The target is a bacterial HTH HARE-type domain-containing protein.

Target sequence: MSARDDLVTAARSLRDQGMTAFSLADLLATARRYGSTFPDPELKKALEAVIASPDDAAQDHDVFVEVRKGWYRLRR

Starting nanobody, numbered sequentially along the chain: EVQLVESGGGQVETGGSLRLSCQASGSLSDFYLVAWFRQRPGKEREFVATIIISNGGTTYGSSVKGRFTISRDNAKSTVYLQMNSLKPEDTAVYYCYAIDGDDSSWGQGTQVTVSS

Backbone model:
């Protein structure tokens, strides 16, 4: 699985647990719990690549939204 | 439509053991992972343990590592949580949780009560 897929799986689980937004630390810890083998820097880079820009229209590849500094949710 | 059913909860003394079961309605091979969570009184749900179905890899929360063991029996479509050296702070409702592709599911929960 890709680093992106590991983050999405982690985020879905956090949302299923009742969280409406997730910190980077929560995402990394959850990905690790679910067997991700990507180092933290690679997971962080993958997240940054799929965050919707506040200044741009959302793209299909934009999977996360930063709802406030350092806090994310799934776009869908 | 019920996908996961927990059982095996109950009351036990400090230092005791219990084994929880989570039976899936279909084959375990349909899931990516199965996990146990718990909700202690007045607290949010917290992670306990995970097993990755394809390779059997396991992870544990720090408060239970070394005391709890997650395992599975594919023939019975069941995931287990063996809980040893139980402490009063392990008192909680324990939930089974599974991820199957894009879908996920929770069980109904089973109460574990550890008396001093």
């Amino acid at each position: 699985m890709s680093a992106r897929d590991d983050l999405v799986t982690a985020a879905r689980s956090l949302r299923d647990q009742g969280m409406t937004a997730f910190s980077l630390a929560d995402l990394l810890a959850t990905a690790r719990r679910y067997g991700s083998t990507f180092p933290d820097p690679e997971l962080k880079k993958a997240l940054e690549a799929v965050i919707a820009s506040p200044d741009d229209a959302a793209q299909d590849h934009d999977v996360f939204v930063e709802v406030r500094k350092g806090w994310y949710r799934l776009r869908r | 439509e019920v996908q996961l059913v927990e059982s095996g909860g109950g009351q036990v003394e400090t230092g005791g053991s219990l084994r929880l079961s989570c039976q899936a309605s279909g084959s375990l091979s349909d899931f990516y992972l199965v996990a146990w969570f718990r909700q202690r009184p007045g607290k949010e749900r917290e992670f306990v343990a995970t097993i990755i179905i394809s390779n059997g890899g396991t992870t544990y929360g720090s408060s239970v590592k070394g005391r709890f063991t997650i395992s599975r029996d594919n023939a019975k479509s069941t995931v287990y949580l063996q809980m040893n050296s139980l402490k009063p702070e392990d008192t909680a409702v324990y939930y089974c949780y599974a991820i199957d592709g894009d879908d996920s599911s929770w069980g109904q929960g089973t109460q574990v009560t550890v008396s001093s």

Every structure here, and every gain or loss in binding, is a computational estimate rather than a measurement.

## Variant 1: Y32M

In the binder's CDR1, Y32 rests against target M1 and T9 and hydrogen bonds to the backbone of target Y34. Would Y32M disrupt binding?

Prediction: No, it enhances binding, and this becomes the baseline.

M32 keeps only the T9 contact, but binder Y97 gains a hydrogen bond to target S13 and binder I99 meets target Y34. The slimmer side chain may let CDR3 settle closer.

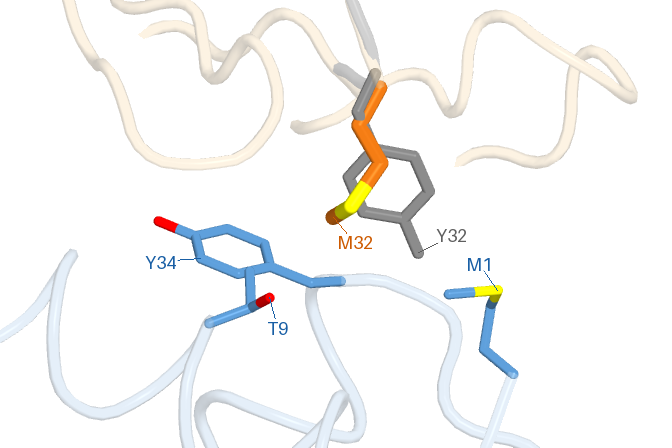
Y32M beside target M1, T9 and Y34, with the old side chain gray, the new one orange and target residues blue. Here and below, any dashes link polar atoms that lie close in one sampled model; the text follows the consensus of the predictions, so the two can differ.

## Variant 2: D102K/S104K

In CDR3, D102 forms a salt bridge with target R12, and S104 hydrogen bonds to target D16. Would swapping the baseline for D102K/S104K improve our hit?

Prediction: No, it is a large setback.

No reliable binding pose emerges. K102 might repel R12, or K104 might be too long for the serine's spot, but this pair cannot separate the two.

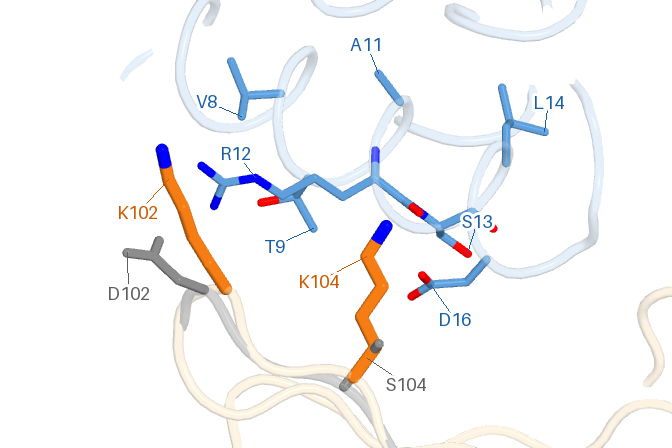
D102K/S104K laid onto the earlier pose, near target R12, S13 and D16.

## Variant 3: T50D/S104M

T50 in CDR2 sits against target Y34, while S104 bonds to target D16. Does T50D/S104M strengthen the binder's hold?

Prediction: No, binding gets much weaker.

The binder cannot be placed with confidence. Aspartate brings a charge up to an aromatic ring and methionine removes a hydroxyl, so either could be responsible.

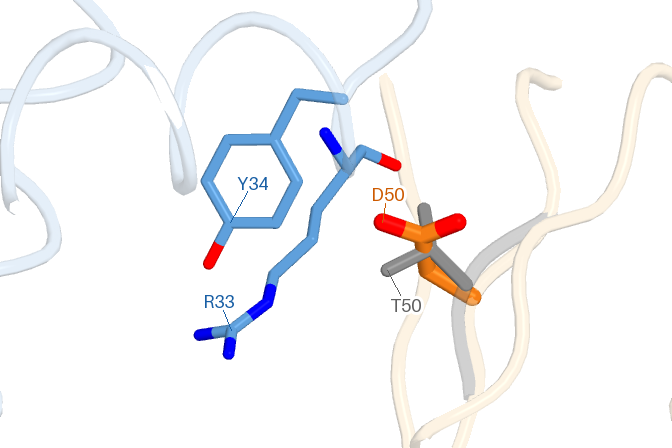
T50D laid onto the earlier pose, beside target R33 and Y34.

## Variant 4: D100N/D102R

Binder D100 has no stable target contact, and D102 pairs with target R12. Would D100N/D102R disrupt binding?

Prediction: No, binding improves, and both mutations join Y32M in the baseline.

The salt bridge goes and R102 only grazes R12, but N100 makes a backbone hydrogen bond to that arginine. Binder I99 now leans on R12 too, while the contacts gained in variant 1 disappear. Removing acids near an arginine sounds costly, so the loop's fit may matter more here than its charge.

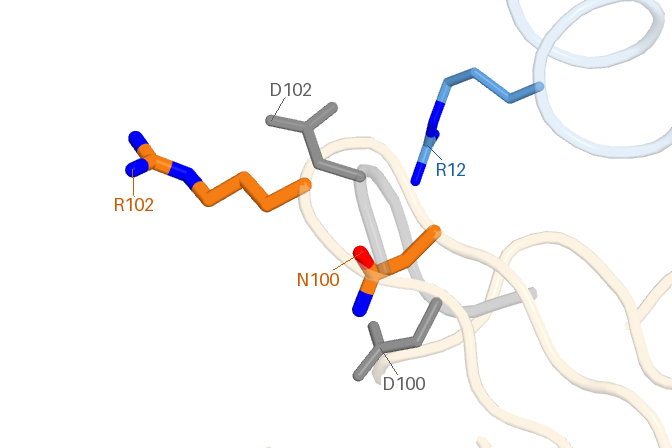
D100N/D102R beside target R12.

## Variant 5: I52N/Y97I

Binder I52 touches target Y34. Binder Y97 lies against target S13 and D16 and hydrogen bonds to D16. Would I52N/Y97I improve on the baseline?

Prediction: No, it falls far behind.

There is no trustworthy pose to inspect. Making position 52 polar could spoil a hydrophobic contact, and isoleucine at 97 offers neither a ring nor a hydroxyl.

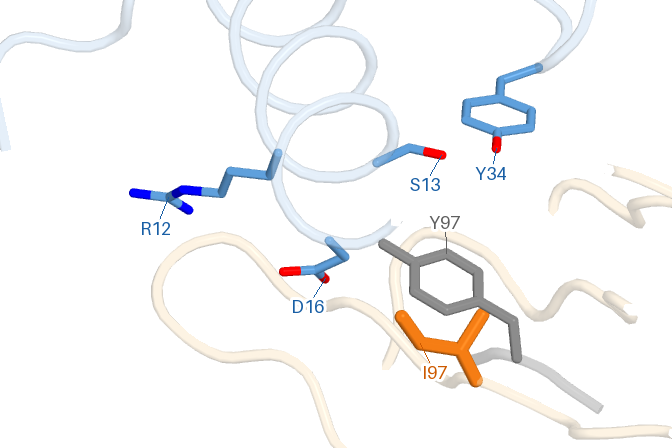
Y97I with target R12, S13, D16 and Y34.

## Variant 6: G101A/S104R

Binder G101 just brushes target R12, and S104 bonds to target D16. Does G101A/S104R tighten the binder's grip?

Prediction: No, the grip is much weaker.

Arginine could in principle pair with D16, yet no convincing complex forms. It may be too bulky, though the loss of glycine's flexibility could also contribute.

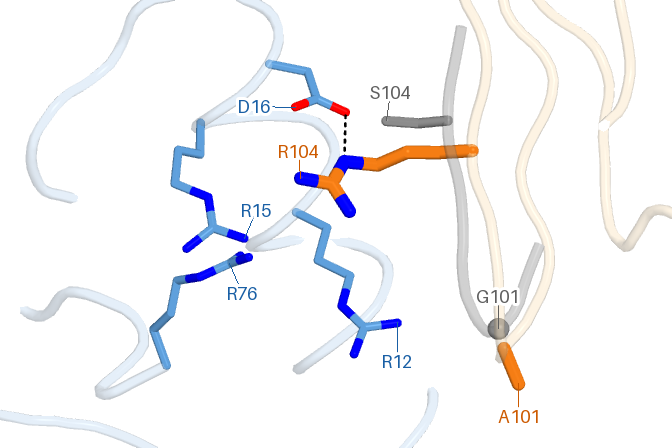
G101A/S104R with target R12, R15, D16 and R76.

## Variant 7: Y97F/G101K

Binder Y97 contacts target S13 and hydrogen bonds to target D16, while G101 hardly reaches target R12. Would Y97F/G101K disrupt binding?

Prediction: Yes, severely.

The pose becomes uncertain. Phenylalanine keeps the ring but lacks the hydroxyl, which makes the bond to D16 a suspect. A lysine near the positive R12 is another.

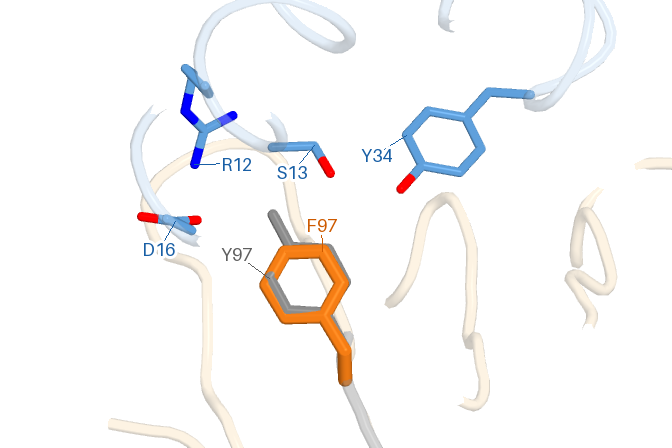
Y97F laid onto the earlier pose, with target R12, S13, D16 and Y34.

## Variant 8: T50N

Binder T50 nestles against target Y34. Would trading the baseline for T50N give us a better hit?

Prediction: No, it is a major step back.

This mutation alone is enough to leave the binder without a dependable pose. Threonine's compact, branched shape and methyl group probably suit the tyrosine ring better than a polar amide does. That suggests T50D could have been harmful by itself in variant 3.

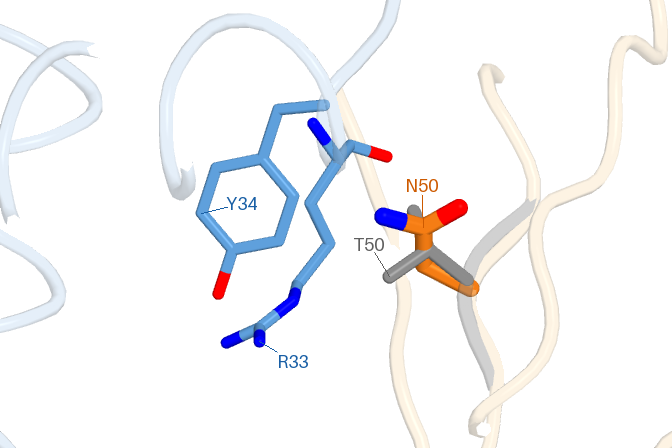
T50N laid onto the earlier pose, next to target R33 and Y34.

## Variant 9: M32K/G101I

Binder M32 rests on target T9, and G101 skims target R12. Does M32K/G101I strengthen the binder's hold?

Prediction: Yes, it strengthens binding, and both mutations enter the baseline.

K32 trades the T9 contact for a salt bridge with target D6. I101 packs against target D5 and makes a backbone hydrogen bond to R12. Both reach the acidic start of the target's helix, one through charge and one through shape, and either or both may account for the gain.

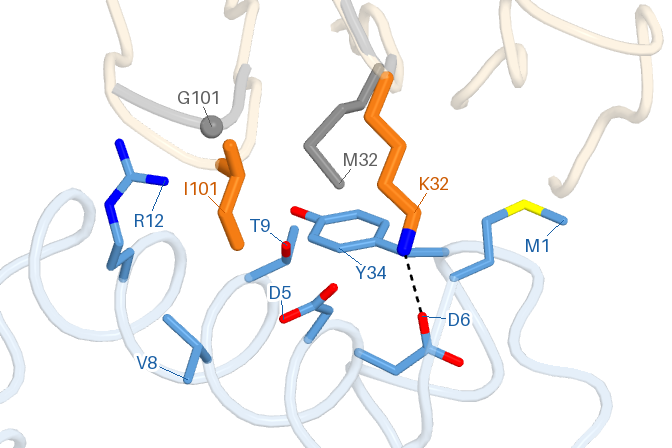
M32K/G101I with target D5, D6, T9 and R12.

## Variant 10: I52D/S104N

Binder I52 leans on target Y34, and S104 bonds to target D16. Would I52D/S104N disrupt binding?

Prediction: Yes, binding is badly disrupted.

No clear docking arrangement remains. Aspartate is probably a poor substitute for a hydrophobic side chain beside Y34. Asparagine can still donate a hydrogen bond, but perhaps not with serine's geometry.

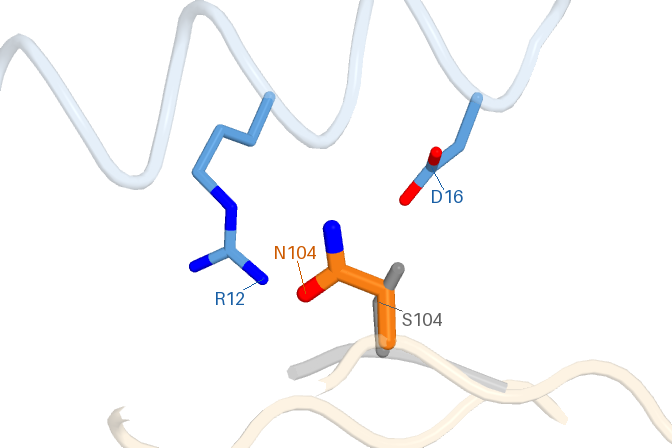
S104N laid onto the earlier pose, near target R12 and D16.

## Variant 11: I101P/R102S

In the current baseline, I101 and R102 both make backbone hydrogen bonds to target R12, and I101 also touches target D5. Would switching to I101P/R102S improve our hit?

Prediction: No, it is far worse.

Neither new residue keeps a lasting target contact. Binder W106, in the framework, also loses its hydrogen bond to the backbone of target D16 and its packing against target Q17. Proline restricts the backbone and may reshape the whole loop, although R102S could share the blame.

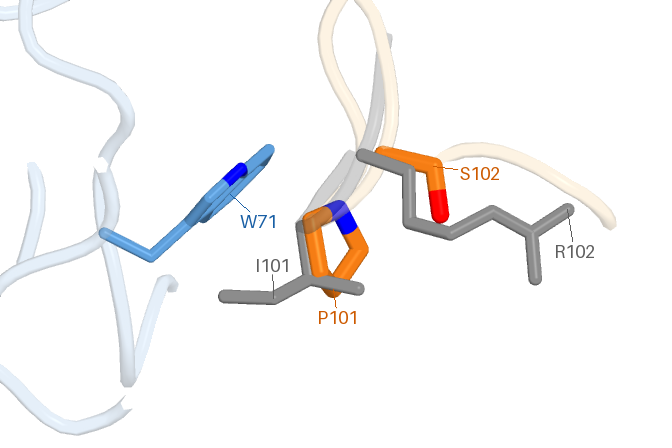
I101P/R102S with target W71, the old binder laid onto the new pose.

## Variant 12: L33P/T50R

Binder L33 and T50 both press against target Y34. Does L33P/T50R make the binder hold on more firmly?

Prediction: No, binding weakens sharply.

The complex has no well-defined pose. Arginine may crowd the space around Y34, in keeping with the other replacements of T50, and proline may distort CDR1.

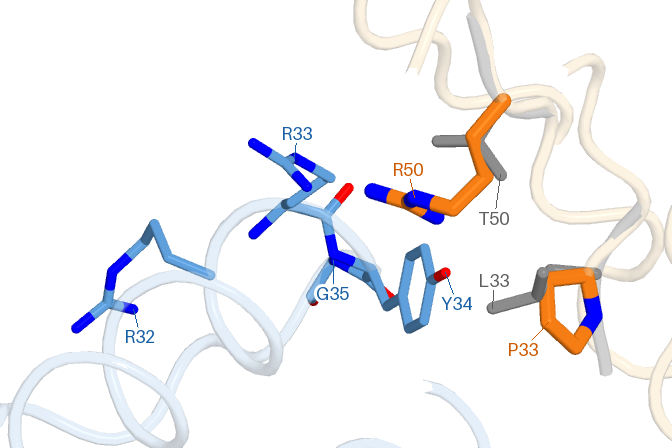
L33P/T50R laid onto the earlier pose, beside target R32, R33, Y34 and G35.

## Variant 13: I99F

Binder I99 now fits among target T9, R12 and S13 on one face of the helix. Would I99F disrupt binding?

Prediction: Yes, and by a wide margin.

No credible pose survives this single mutation. Both side chains are hydrophobic, so shape is the likely problem: a broad, rigid ring may not fit where the smaller isoleucine does.

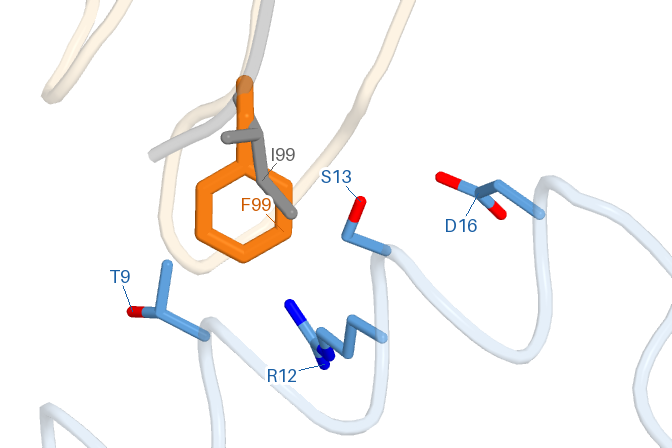
I99F among target T9, R12, S13 and D16.

## Variant 14: D103Q/S104Y

Binder D103 makes a backbone hydrogen bond to target R12, and S104 bonds to target D16. Would D103Q/S104Y be an upgrade on the baseline?

Prediction: No, it is a steep decline.

The binder's placement is again unreliable. Every replacement of S104 so far is larger than serine and belongs to a much poorer variant, which suggests limited room. Each comes with a second mutation, however, so the case is circumstantial.

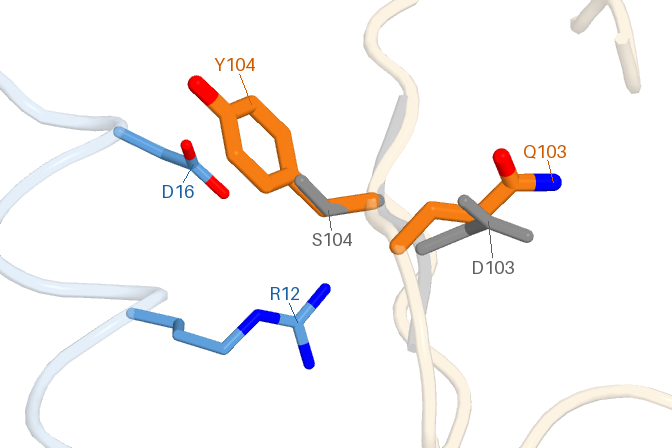
D103Q/S104Y laid onto the earlier pose, with target R12 and D16.

## Variant 15: K32R/Y97A

Binder K32 pairs with target D6, while Y97 covers target S13 and bonds to target D16. Does K32R/Y97A strengthen binding?

Prediction: No, binding is much weaker.

R32 keeps the salt bridge, touches target M1 and D5, and hydrogen bonds to target T9 and the D5 backbone. A97 loses steady contact altogether. Other contacts shift too, with binder I52 leaving target Y34 and binder D103 releasing target R12. Losing the tyrosine probably outweighs anything the arginine adds.

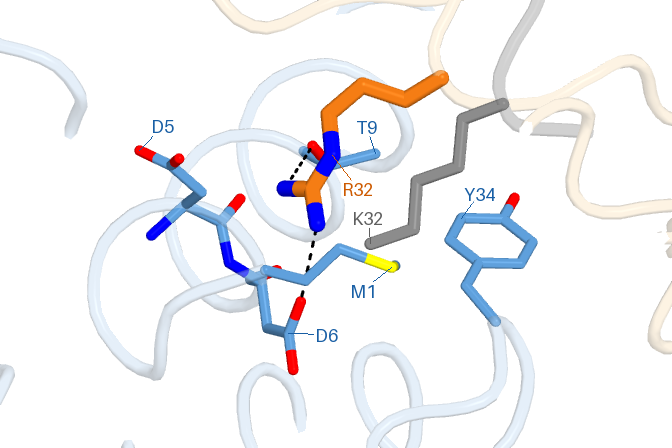
K32R with target M1, D5, D6, T9 and Y34.

## Variant 16: Y97H

Binder Y97 combines packing against target S13 and D16 with a hydrogen bond to D16. Would Y97H alone disrupt binding?

Prediction: Yes, binding drops considerably.

H97 preserves the packing but not the hydrogen bond. Binder S104 now touches target R12, while binder D103 loses its backbone bond to it. Histidine, isoleucine, phenylalanine and alanine all lack tyrosine's long reach to a hydroxyl, which points to the D16 bond as important.

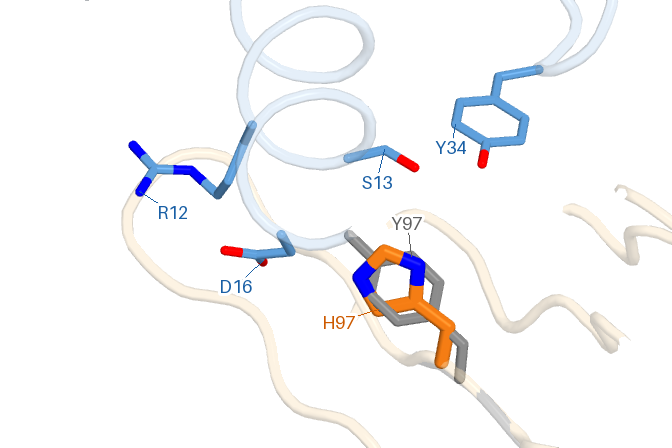
Y97H beside target R12, S13, D16 and Y34.

## Variant 17: K32H/L33Y

Binder K32 makes the salt bridge to target D6, and L33 rests against target Y34. Would replacing the baseline with K32H/L33Y improve our hit?

Prediction: No, it is a substantial setback.

H32 touches target M1 but gives up the salt bridge. Y33 keeps the Y34 contact, reaches target T9 and hydrogen bonds to target S13, while binder W106 loses its bond to the target D16 backbone and its contact with target Q17. The added contacts apparently do not repay these losses.

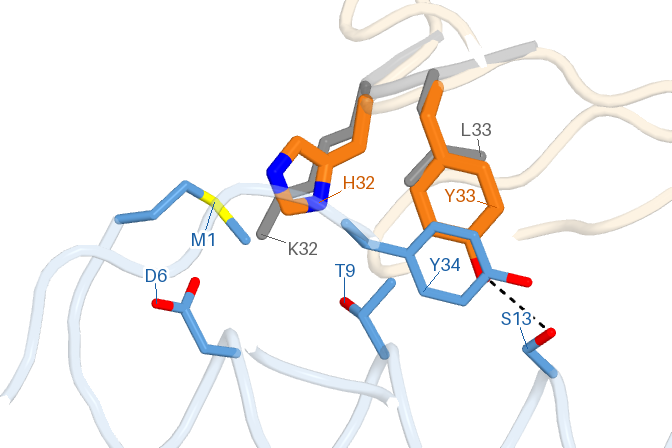
K32H/L33Y with target M1, D6, T9, S13 and Y34.

## What this target wants

The best design is variant 9, which carries Y32K/D100N/G101I/D102R relative to the start. It is predicted to bind far better than the starting nanobody, with moderate confidence in the modelled interface.

Final sequence: EVQLVESGGGQVETGGSLRLSCQASGSLSDFKLVAWFRQRPGKEREFVATIIISNGGTTYGSSVKGRFTISRDNAKSTVYLQMNSLKPEDTAVYYCYAINIRDSSWGQGTQVTVSS

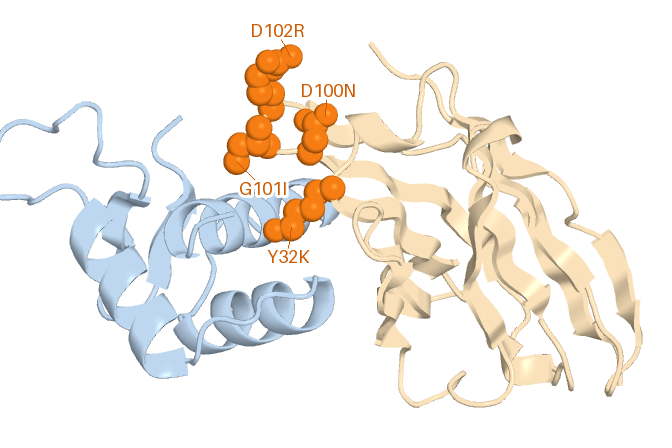
The whole final complex, with the target pale blue, the binder pale orange and side chains that differ from the start as orange spheres.

The predictions favor a CDR3 that fits closely along the target helix from D5 to Q17. The clearest preferences are tyrosine at binder position 97, to hydrogen bond with target D16, and isoleucine over phenylalanine at 99. A small serine at 104 also appears preferred. Binder residues 100 to 103 hold target R12 through backbone hydrogen bonds, with no salt bridge needed. Lysine at 32 and isoleucine at 101, favored as a pair, extend the interface to target D6 and D5.

Around target Y34, the predictions favor the compact T50 and, less certainly, the hydrophobic L33 and I52. Binder F47 and T59 meet target R33, and binder F37 and W106 meet target Q17, though no variant tests these positions.

The predictions argue against an amide or a charge at 50, extra bulk at 99 or 104, and losing the tyrosine at 97. On the weaker evidence of paired mutations, they also discourage polar residues at 52 and proline at 33 or 101.